# Reading a Two-Helix Binder on Dihydroneopterin Aldolase

## The target surface

The binder covers a mostly helical face of an archaeal dihydroneopterin aldolase, an enzyme of folate biosynthesis, with a few strand and loop residues at the rim. The chain studied here may be one domain of a longer protein.

Target sequence: MDKIILQECSFQAHIGVSDDERNTKQEILIDIELHTDITKAAESDNIDDTINYSAVHSLIKEKIDEKPYKLLETLAEELVTTLFTQFSVEKVTIRVMKSLPKKNIKYAAVEIERAK

Starting binder sequence: SLSRKEIRRMLERERRMLEQRLKNIKKNEKNLVRSLAENIRKLAESGGGSGEERERIKRRIKRLVKLIVELQASIIKVREKLVSIEMMLAALA

Here is the predicted structure of the unmutated complex.
Amino acid sequence: MDKIILQECSFQAHIGVSDDERNTKQEILIDIELHTDITKAAESDNIDDTINYSAVHSLIKEKIDEKPYKLLETLAEELVTTLFTQFSVEKVTIRVMKSLPKKNIKYAAVEIERAK
Amino acid sequence: SLSRKEIRRMLERERRMLEQRLKNIKKNEKNLVRSLAENIRKLAESGGGSGEERERIKRRIKRLVKLIVELQASIIKVREKLVSIEMMLAALA
Repeated sequence: MDKIILQECSFQAHIGVSDDERNTKQEILIDIELHTDITKAAESDNIDDTINYSAVHSLIKEKIDEKPYKLLETLAEELVTTLFTQFSVEKVTIRVMKSLPKKNIKYAAVEIERAK
Repeated sequence: SLSRKEIRRMLERERRMLEQRLKNIKKNEKNLVRSLAENIRKLAESGGGSGEERERIKRRIKRLVKLIVELQASIIKVREKLVSIEMMLAALA
């Protein structure tokens, strides 16, 4: 199965278990794999036959901006559901990372994979 | 300082994006509904057995229903944003 990859997408998010952490925007990085057949797009060279990268990025930004989150797990799951509603894909892999420098952890991440 | 023309252009770009999003969602809805109907038929035709395959089909039906519900919610949200944009564009006319 072919896949489309968006790597190290940067967003500002209100996320964290503590109220203080969640009230301040912080950078998160998101890696996305969209498993879909790209044969038609490769032959047609037509944007309508593929998944538009800008549309994916915009949709994720809107979801992140809708509300604060406590857990990376919750955000990852909601993003996957949103991607399945917007795009015809067979499988999505998503990794959501945040930096924890005050705890001497370079990155904490959740990675999930879901099939349609 | 955003001019009236700049605000109008921004709203028109957002309208086009949302219209394309709605088109994609509706196309995907047809595919999800078709897949749901197919799996419901498979479950009905598999007889009364309680095998691993029947449970797999049930779990897939449950996931498809959840996706269709979330998709319907997205359609409503997009339509509401489009109405708001049309009202703002009319006010700028």

The target's helices supply A55, S58, L59, E62, E66, T81, T82, F84, T85 and Q86. Its strands add E90 and A115, and its loops add D48, F87, S88 and K116. So the surface mixes acidic side chains (E62, E66, D48, E90), small polar ones, a little hydrophobic area and one exposed lysine.

The binder is a 93-residue minibinder with two helices joined by a loop, and both helices touch the target. Every structure and every verdict below comes from computation; nothing here has been measured at the bench. Each variant is compared with the incumbent, the best design so far, and replaces it only if it is predicted to bind better.

## Helix 1 beside E62 and Q86

The first variant takes four edits: R to F at position 21, I to R at position 25, A to P at position 37 and S to A at position 74. I'd call this set a clear loser for binding the target, as predicted, and the starting design stays the incumbent. In that design, binder R21 pairs with target E62 and rests on L59 and Q86, while I25 covers Q86. The model of the variant is too uncertain to show any replacement contacts. One likely problem is that F21 has no charge to offer E62, though P37, a poor fit inside a helix, could matter as much.

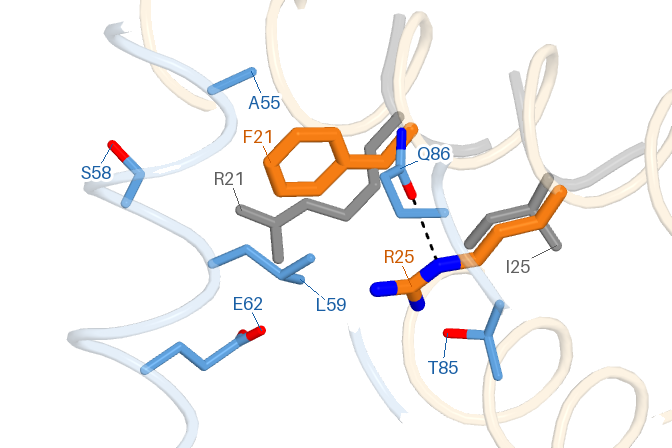
Close-up of the edits R to F at position 21 and I to R at position 25, with the old side chains gray, the new ones orange and target residues including L59, E62 and Q86 blue. Here and below, any dashes link polar atoms that lie close in one sampled model; the discussion ignores those that don't recur across predictions.

Next come I to V at position 25 and N to Q at position 28, both on helix 1. Carrying them, the binder is predicted to form an interaction with the target that is weaker than that of the incumbent, which is kept. Here I25 lies against Q86, and the N28 side chain hydrogen-bonds to the backbone of F84 and T85. The new contacts cannot be read with confidence. V is smaller than I, and Q is longer than N, so both swaps may upset a close fit.

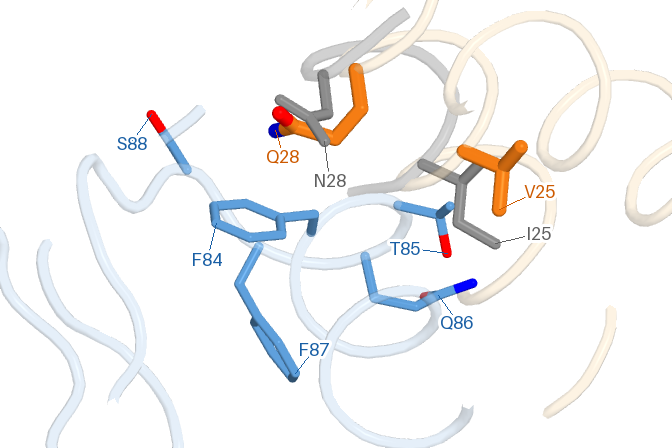
Close-up of N to Q at position 28 and I to V at position 25, with target residues F84, T85, Q86, F87 and S88.

## Helix 2 along T81 and T85

The next variant pairs E to L at position 70 with L to T at position 71, side by side on helix 2. When introduced into this binder, the two edits are predicted to improve binding to the target, and both are carried forward. Before, E70 leans on T81 and L71 on T85. Afterwards L70 covers T85, and the T71 side chain hydrogen-bonds to the backbone of T85. The likely gain is a division of labor, with one greasy contact and one polar one. The pair is tested together, so neither edit earns the credit alone.

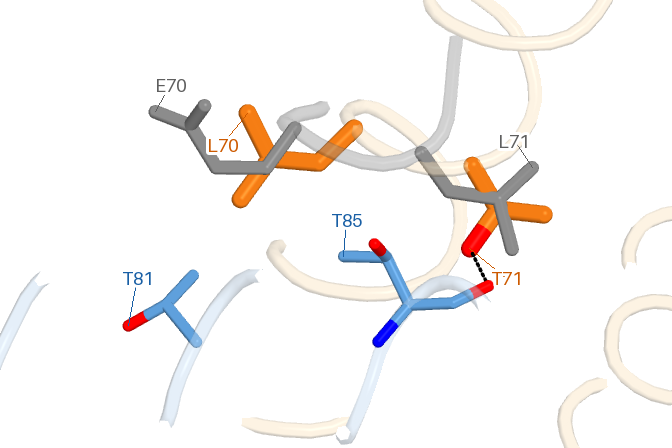
Close-up of E to L at position 70 and L to T at position 71, with target residues T81 and T85.

## The polar rim, from D48 to K116

Four edits arrive together: R to L at position 21, K to F at position 23, N to L at position 24 and R to K at position 63. As a result, affinity toward the target is predicted to be lost, by a wide margin, and the incumbent stands. There, R21 pairs with E62, K23 pairs with D48, N24 only grazes Q86 and F87, and the R63 side chain hydrogen-bonds to the backbone of K116. The variant's own contacts are unresolved. Two of the edits remove positive charge facing target acids, which plausibly hurts. K63 keeps its charge, so charge gives no reason to fault that edit.

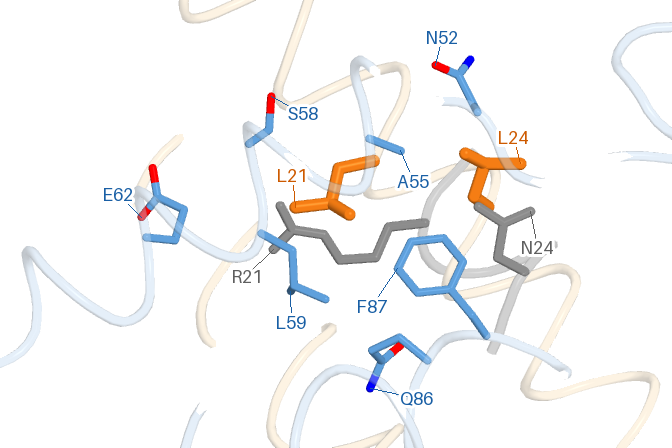
Close-up of R to L at position 21 and N to L at position 24, with target residues including E62, Q86 and F87.

The following variant changes helix 2 twice, T to I at position 71 and K to R at position 81. Affinity after these edits is predicted to stand below that of the incumbent, which remains in place. I71 still covers T85 but gives up the hydrogen bond to its backbone, as an aliphatic side chain must. R81 keeps the positive charge of K81, yet the salt bridge with E62 disappears from the model. On helix 1, K27 also loses its hydrogen bond to the backbone of D48. The two edits cannot be separated here.

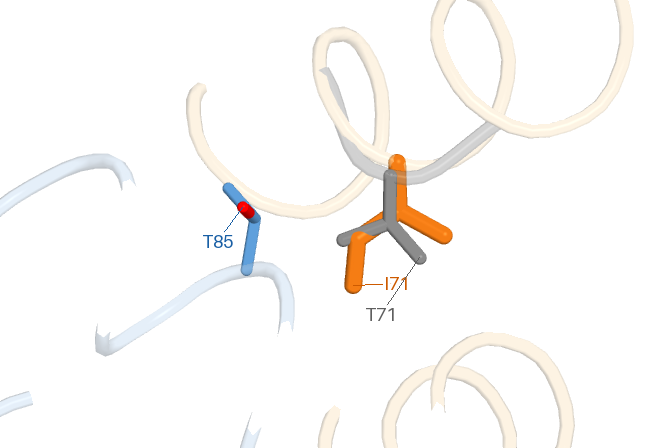
Close-up of T to I at position 71, with target residue T85.

Mutant: N to L at position 28 with R to Q at position 63; predicted classification: strongly affinity-reducing. The incumbent is unchanged. N28 hydrogen-bonds to the backbone of F84 and T85 and lies over Q86 and F87, while R63 hydrogen-bonds to the backbone of K116. No trustworthy placement emerges for either new side chain. L28 cannot hydrogen-bond through its side chain, which probably costs something. Q63 is still polar, so its share of the loss is harder to argue.

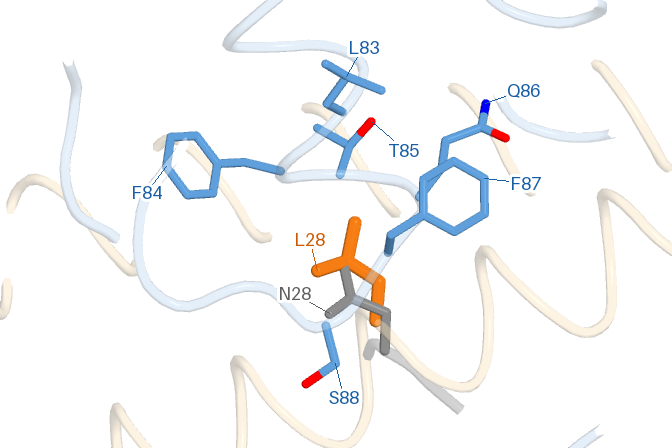
Close-up of N to L at position 28, laid onto the earlier design's pose, with target residues including F84, T85, Q86 and F87.

## Between E90 and K116

This variant combines S to E at position 35, on helix 1, with S to A at position 74, on helix 2. I'd call the pair a predicted winner for binding the target, and it becomes part of the incumbent. S35 hardly meets K116, whereas E35 forms a salt bridge with it. The new acid also sits near target E90, a like charge, so the arrangement carries a cost. S74 has only a faint contact with Q86, and A74 has none. The opposite charges of E35 and K116 are the likeliest reason for the gain, though no variant tests that edit alone.

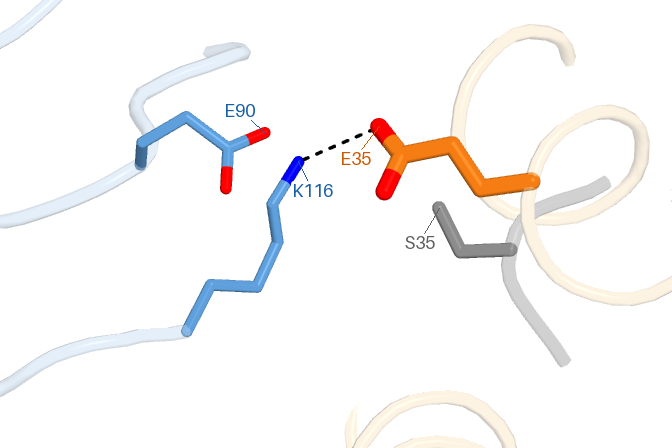
Close-up of S to E at position 35, with target residues E90 and K116.

## Back to S58, E62 and Q86

Now M to D at position 17 joins L to H at position 70. Carrying both, the binder is expected to form an interaction with the target that is weaker than that of the incumbent, so neither is kept. M17 barely reaches S58, and D17 makes no lasting contact. H70 touches both T81 and T85, where L70 covers T85 alone, so the loss is not a simple matter of fewer neighbors at position 70. Contacts from N24 to F87 and from N28 to Q86 also vanish. H is more polar than L, which may suit this spot less well.

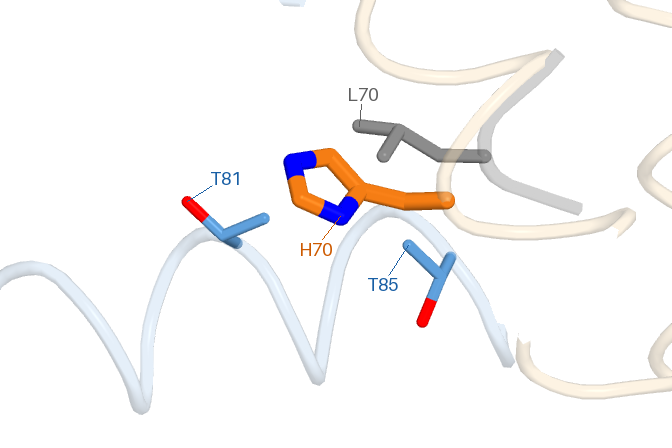
Close-up of L to H at position 70, with target residues T81 and T85.

The next four edits all fall on helix 1: E to R at position 14, M to N at position 17, R to S at position 21 and I to Y at position 25. When introduced into this binder, they are predicted to improve binding to the target, and all four are carried forward. R14 now forms a salt bridge with E62, the partner that R21 gives up. S21 hydrogen-bonds to Q86 instead, N17 settles against S58, and Y25 covers T85 as well as Q86. Some contacts from N24, L64 and L70 are lost in exchange. The larger aromatic ring at position 25 and the relocated positive charge plausibly help, but the credit belongs to the group.

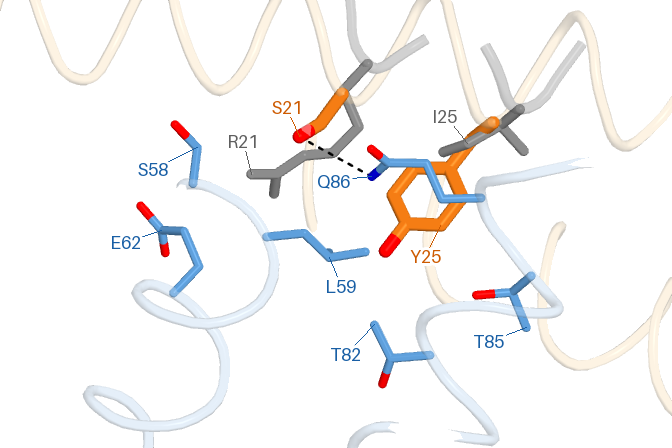
Close-up of I to Y at position 25 and R to S at position 21, with target residues including S58, E62, T85 and Q86.

Two polar positions change next, N to V at position 28 and T to Q at position 71. As a result, affinity toward the target is predicted to be lost, and heavily; the incumbent holds. N28 is now hydrogen-bonded to the backbone of F84, T85 and S88, and T71 to that of T85. The modelled variant gives no dependable view of what replaces these bonds. V28 has no polar group to make them, a likely reason for at least part of the drop. Q71 could still hydrogen-bond in principle, so its role is open.

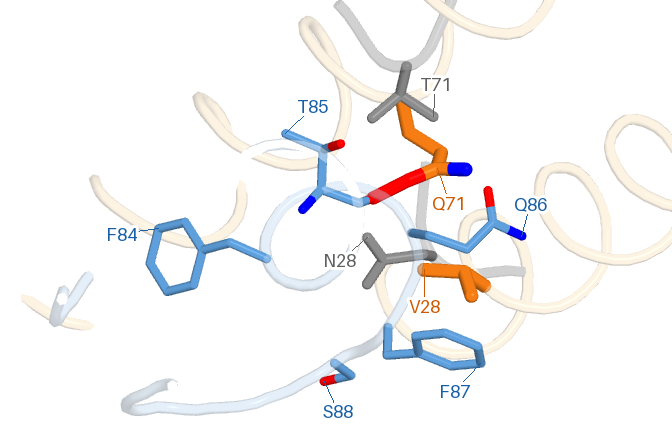
Close-up of N to V at position 28 and T to Q at position 71, with target residues F84, T85, Q86, F87 and S88.

## Away from the contact face

Here E to N at position 45, late in helix 1, accompanies V to A at position 83, on helix 2. Affinity after these edits is predicted to stand level with that of the incumbent, which is retained. None of the four side chains, old or new, holds a steady contact with the target. That distance fits the flat result.

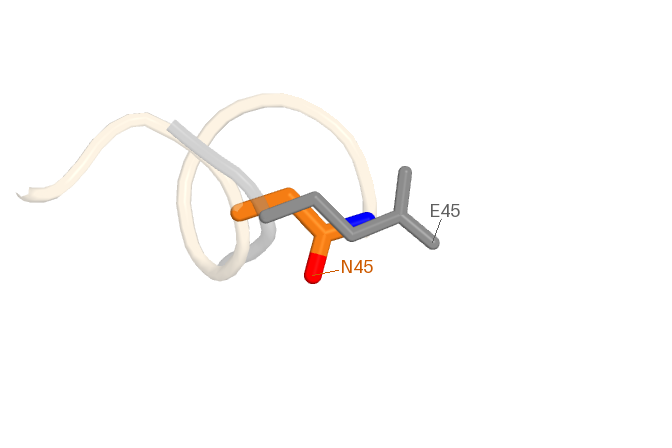
Close-up of E to N at position 45, with no target residue near enough to be drawn.

Mutant: I to Q at position 7 with E to I at position 19; predicted classification: affinity-enhancing. Both edits, on helix 1, join the incumbent. Neither position touches the target before or after, and no other contact shifts. The interface therefore does not explain the gain, and it would be guesswork to assign it to either edit.

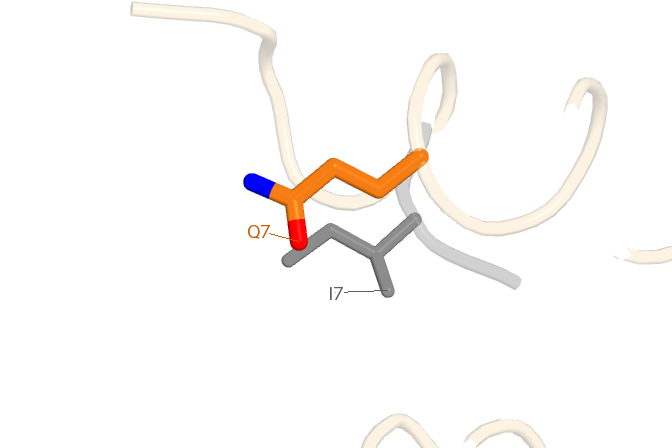
Close-up of I to Q at position 7, with no target residue near enough to be drawn.

The next variant has R to A at position 41, on helix 1, and G to M at position 49, in the connecting loop. I'd call the pair neutral for binding the target, by prediction, and the incumbent stays. Both sites lie clear of the target. R60 does gain a packing contact with K116, but the predicted affinity does not follow it.

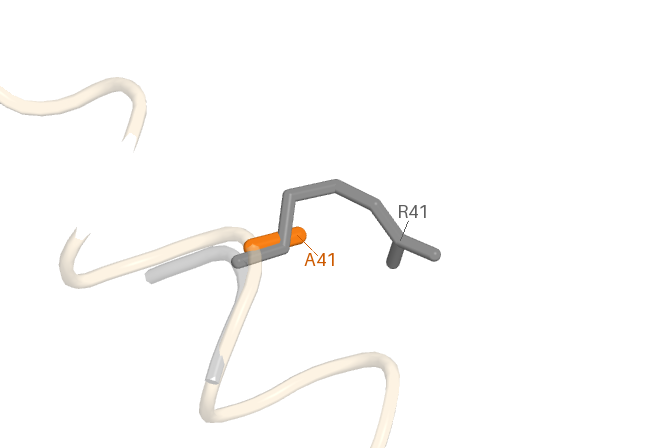
Close-up of R to A at position 41, with no target residue near enough to be drawn.

## The K116 corner and the length of helix 2

This variant brings E to D at position 35 and T to I at position 71. Carrying them, the binder is predicted to form an interaction with the target that is far weaker than that of the incumbent, which stays. D35 keeps the salt bridge with K116 and even moves out of E90's reach, so the listed contacts do not condemn it. I71 again rests on T85 without the backbone hydrogen bond, and N17 loses S58. The missing hydrogen bond is a plausible contributor, as it is in the earlier variant with I71.

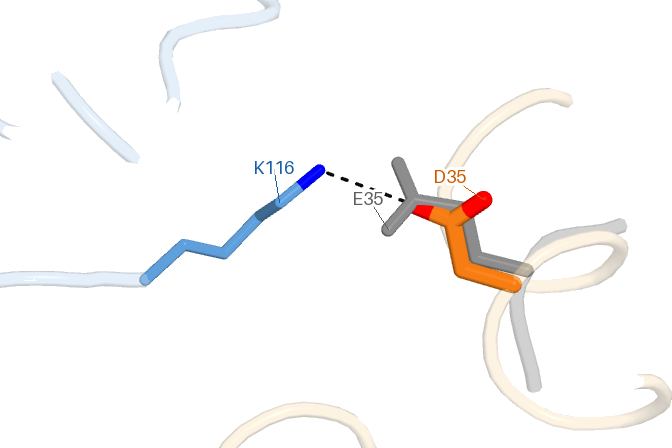
Close-up of E to D at position 35, with target residue K116.

Four edits follow: L to Y at position 18, R to I at position 63, L to Q at position 64 and K to A at position 77. When introduced into this binder, they are predicted to impair binding to the target severely, and none is kept. Y18 adds a hydrogen bond to E62 while still covering it. Against that, I63 touches K116 but loses the hydrogen bond to its backbone, Q64 drops a faint contact with K116, and A77 ends the salt bridge between K77 and E66. Losing two positively charged side chains from an interface with several acids probably outweighs the gain at position 18.

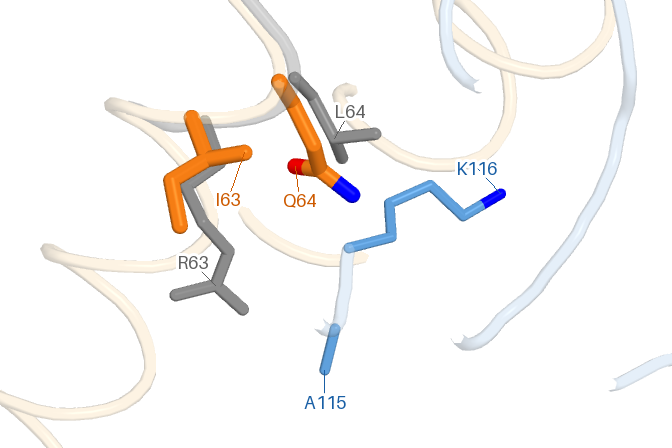
Close-up of R to I at position 63 and L to Q at position 64, with target residues A115 and K116.

V to I at position 33, on helix 1, comes with I to T at position 85, near the end of helix 2. As a result of these edits, affinity toward the target is predicted to be lost, and the incumbent remains. Neither position meets the target in either version. Even so, N17 no longer touches S58, nor L18 E62. Edits away from the surface may disturb it indirectly, but the contacts do not show how.

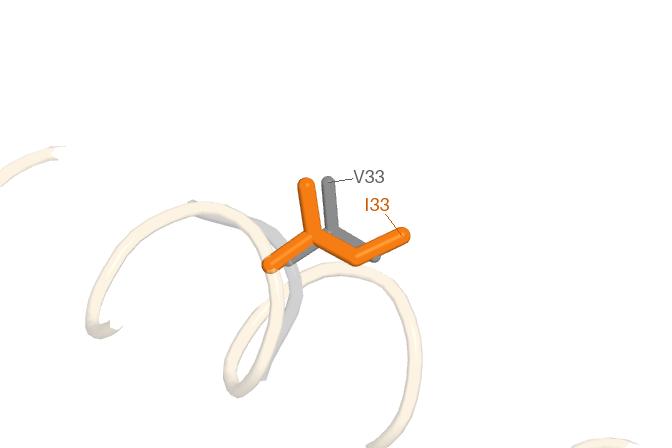
Close-up of V to I at position 33, with no target residue near enough to be drawn.

On helix 2, R to W at position 63 is combined with K to P at position 81. Affinity after the two edits is predicted to stand far below that of the incumbent, which is kept. W63 spreads over T81, F84 and K116 but no longer hydrogen-bonds to the backbone of K116. P81 loses the salt bridges that K81 makes with E62 and E66, and R14 lets go of E62 too. Proline is poorly tolerated within a helix and carries no charge, so P81 is a likely source of trouble, despite the wider contact from W63.

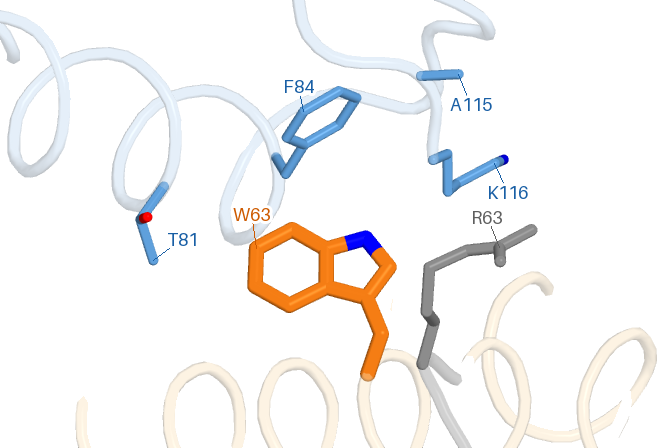
Close-up of R to W at position 63, with target residues T81, F84, A115 and K116.

Mutant: E to P at position 35 with L to R at position 64; predicted classification: strongly affinity-reducing. The incumbent is unchanged. P35 loses the salt bridge with K116, and R64 finds no steady partner. Nearby, R60 loses its salt bridge with E90, and L67 its contact with F84. Proline inside helix 1 offers a reasonable explanation, though R64 may add to the damage.

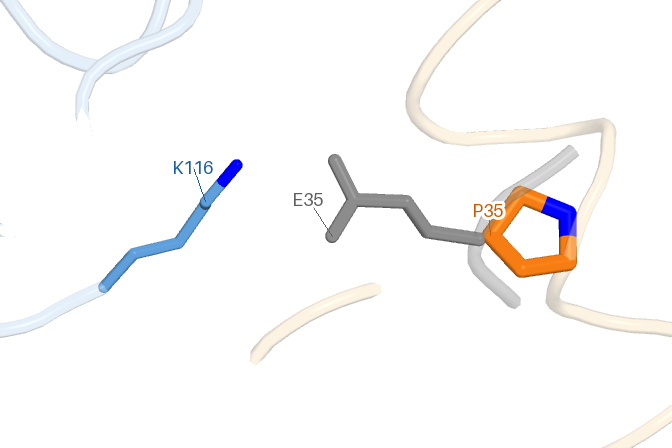
Close-up of E to P at position 35, with target residue K116.

## The complete design

The best design overall is the incumbent left standing. It differs from the start by ten edits: I to Q at position 7, E to R at 14, M to N at 17, E to I at 19, R to S at 21, I to Y at 25, S to E at 35, E to L at 70, L to T at 71 and S to A at 74. It is predicted to bind far better than the starting design.

Final binder sequence: SLSRKEQRRMLERRRRNLIQSLKNYKKNEKNLVRELAENIRKLAESGGGSGEERERIKRRIKRLVKLIVLTQAAIIKVREKLVSIEMMLAALA

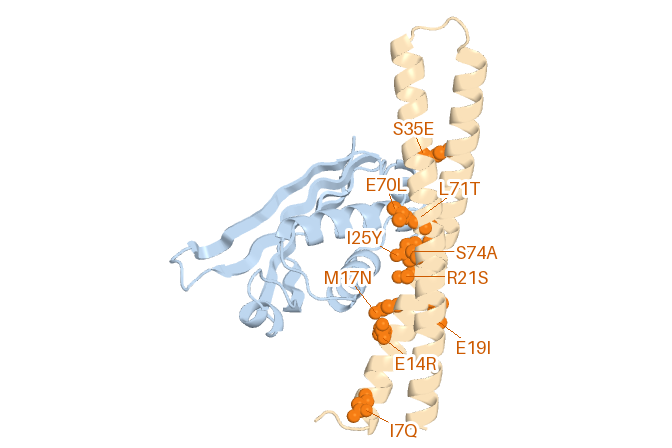
The whole final complex, with the target pale blue, the binder pale orange and the side chains that differ from the start shown as orange spheres.

## What this target wants from a binder

The predictions favor positive charge facing the target's acids: R14 and K81 at E62, K77 and K81 at E66, and R60 at E90. Where the charge sits matters, since position 21 gives up its arginine once R14 serves E62, and K81 does not tolerate R in the one variant that tries it.

They also favor polar side chains that reach the target's backbone. N28 does so at F84 and T85, and its replacements Q, L and V all come with losses. R63 does so at K116, and K, Q, I and W all accompany large ones. T71 serves T85, and I and Q fare worse there. Because every one of these edits has company, the pattern is stronger than any single case.

Between these anchors, Y25 suits T85 and Q86 better than I, V or R appears to, S21 and N24 offer polar contact to Q86, and L67 covers F84 and K116. At position 70, L is favored over E and H. E35 pairs with K116, and both D and P in its place accompany large losses.

What to avoid, on this evidence, is proline within either helix, greasy side chains where a backbone hydrogen bond is needed, and trading a charged anchor for broader contact. Positions far from the target deserve caution too: their edits are variously predicted to help, hurt or do nothing, for reasons the interface does not reveal.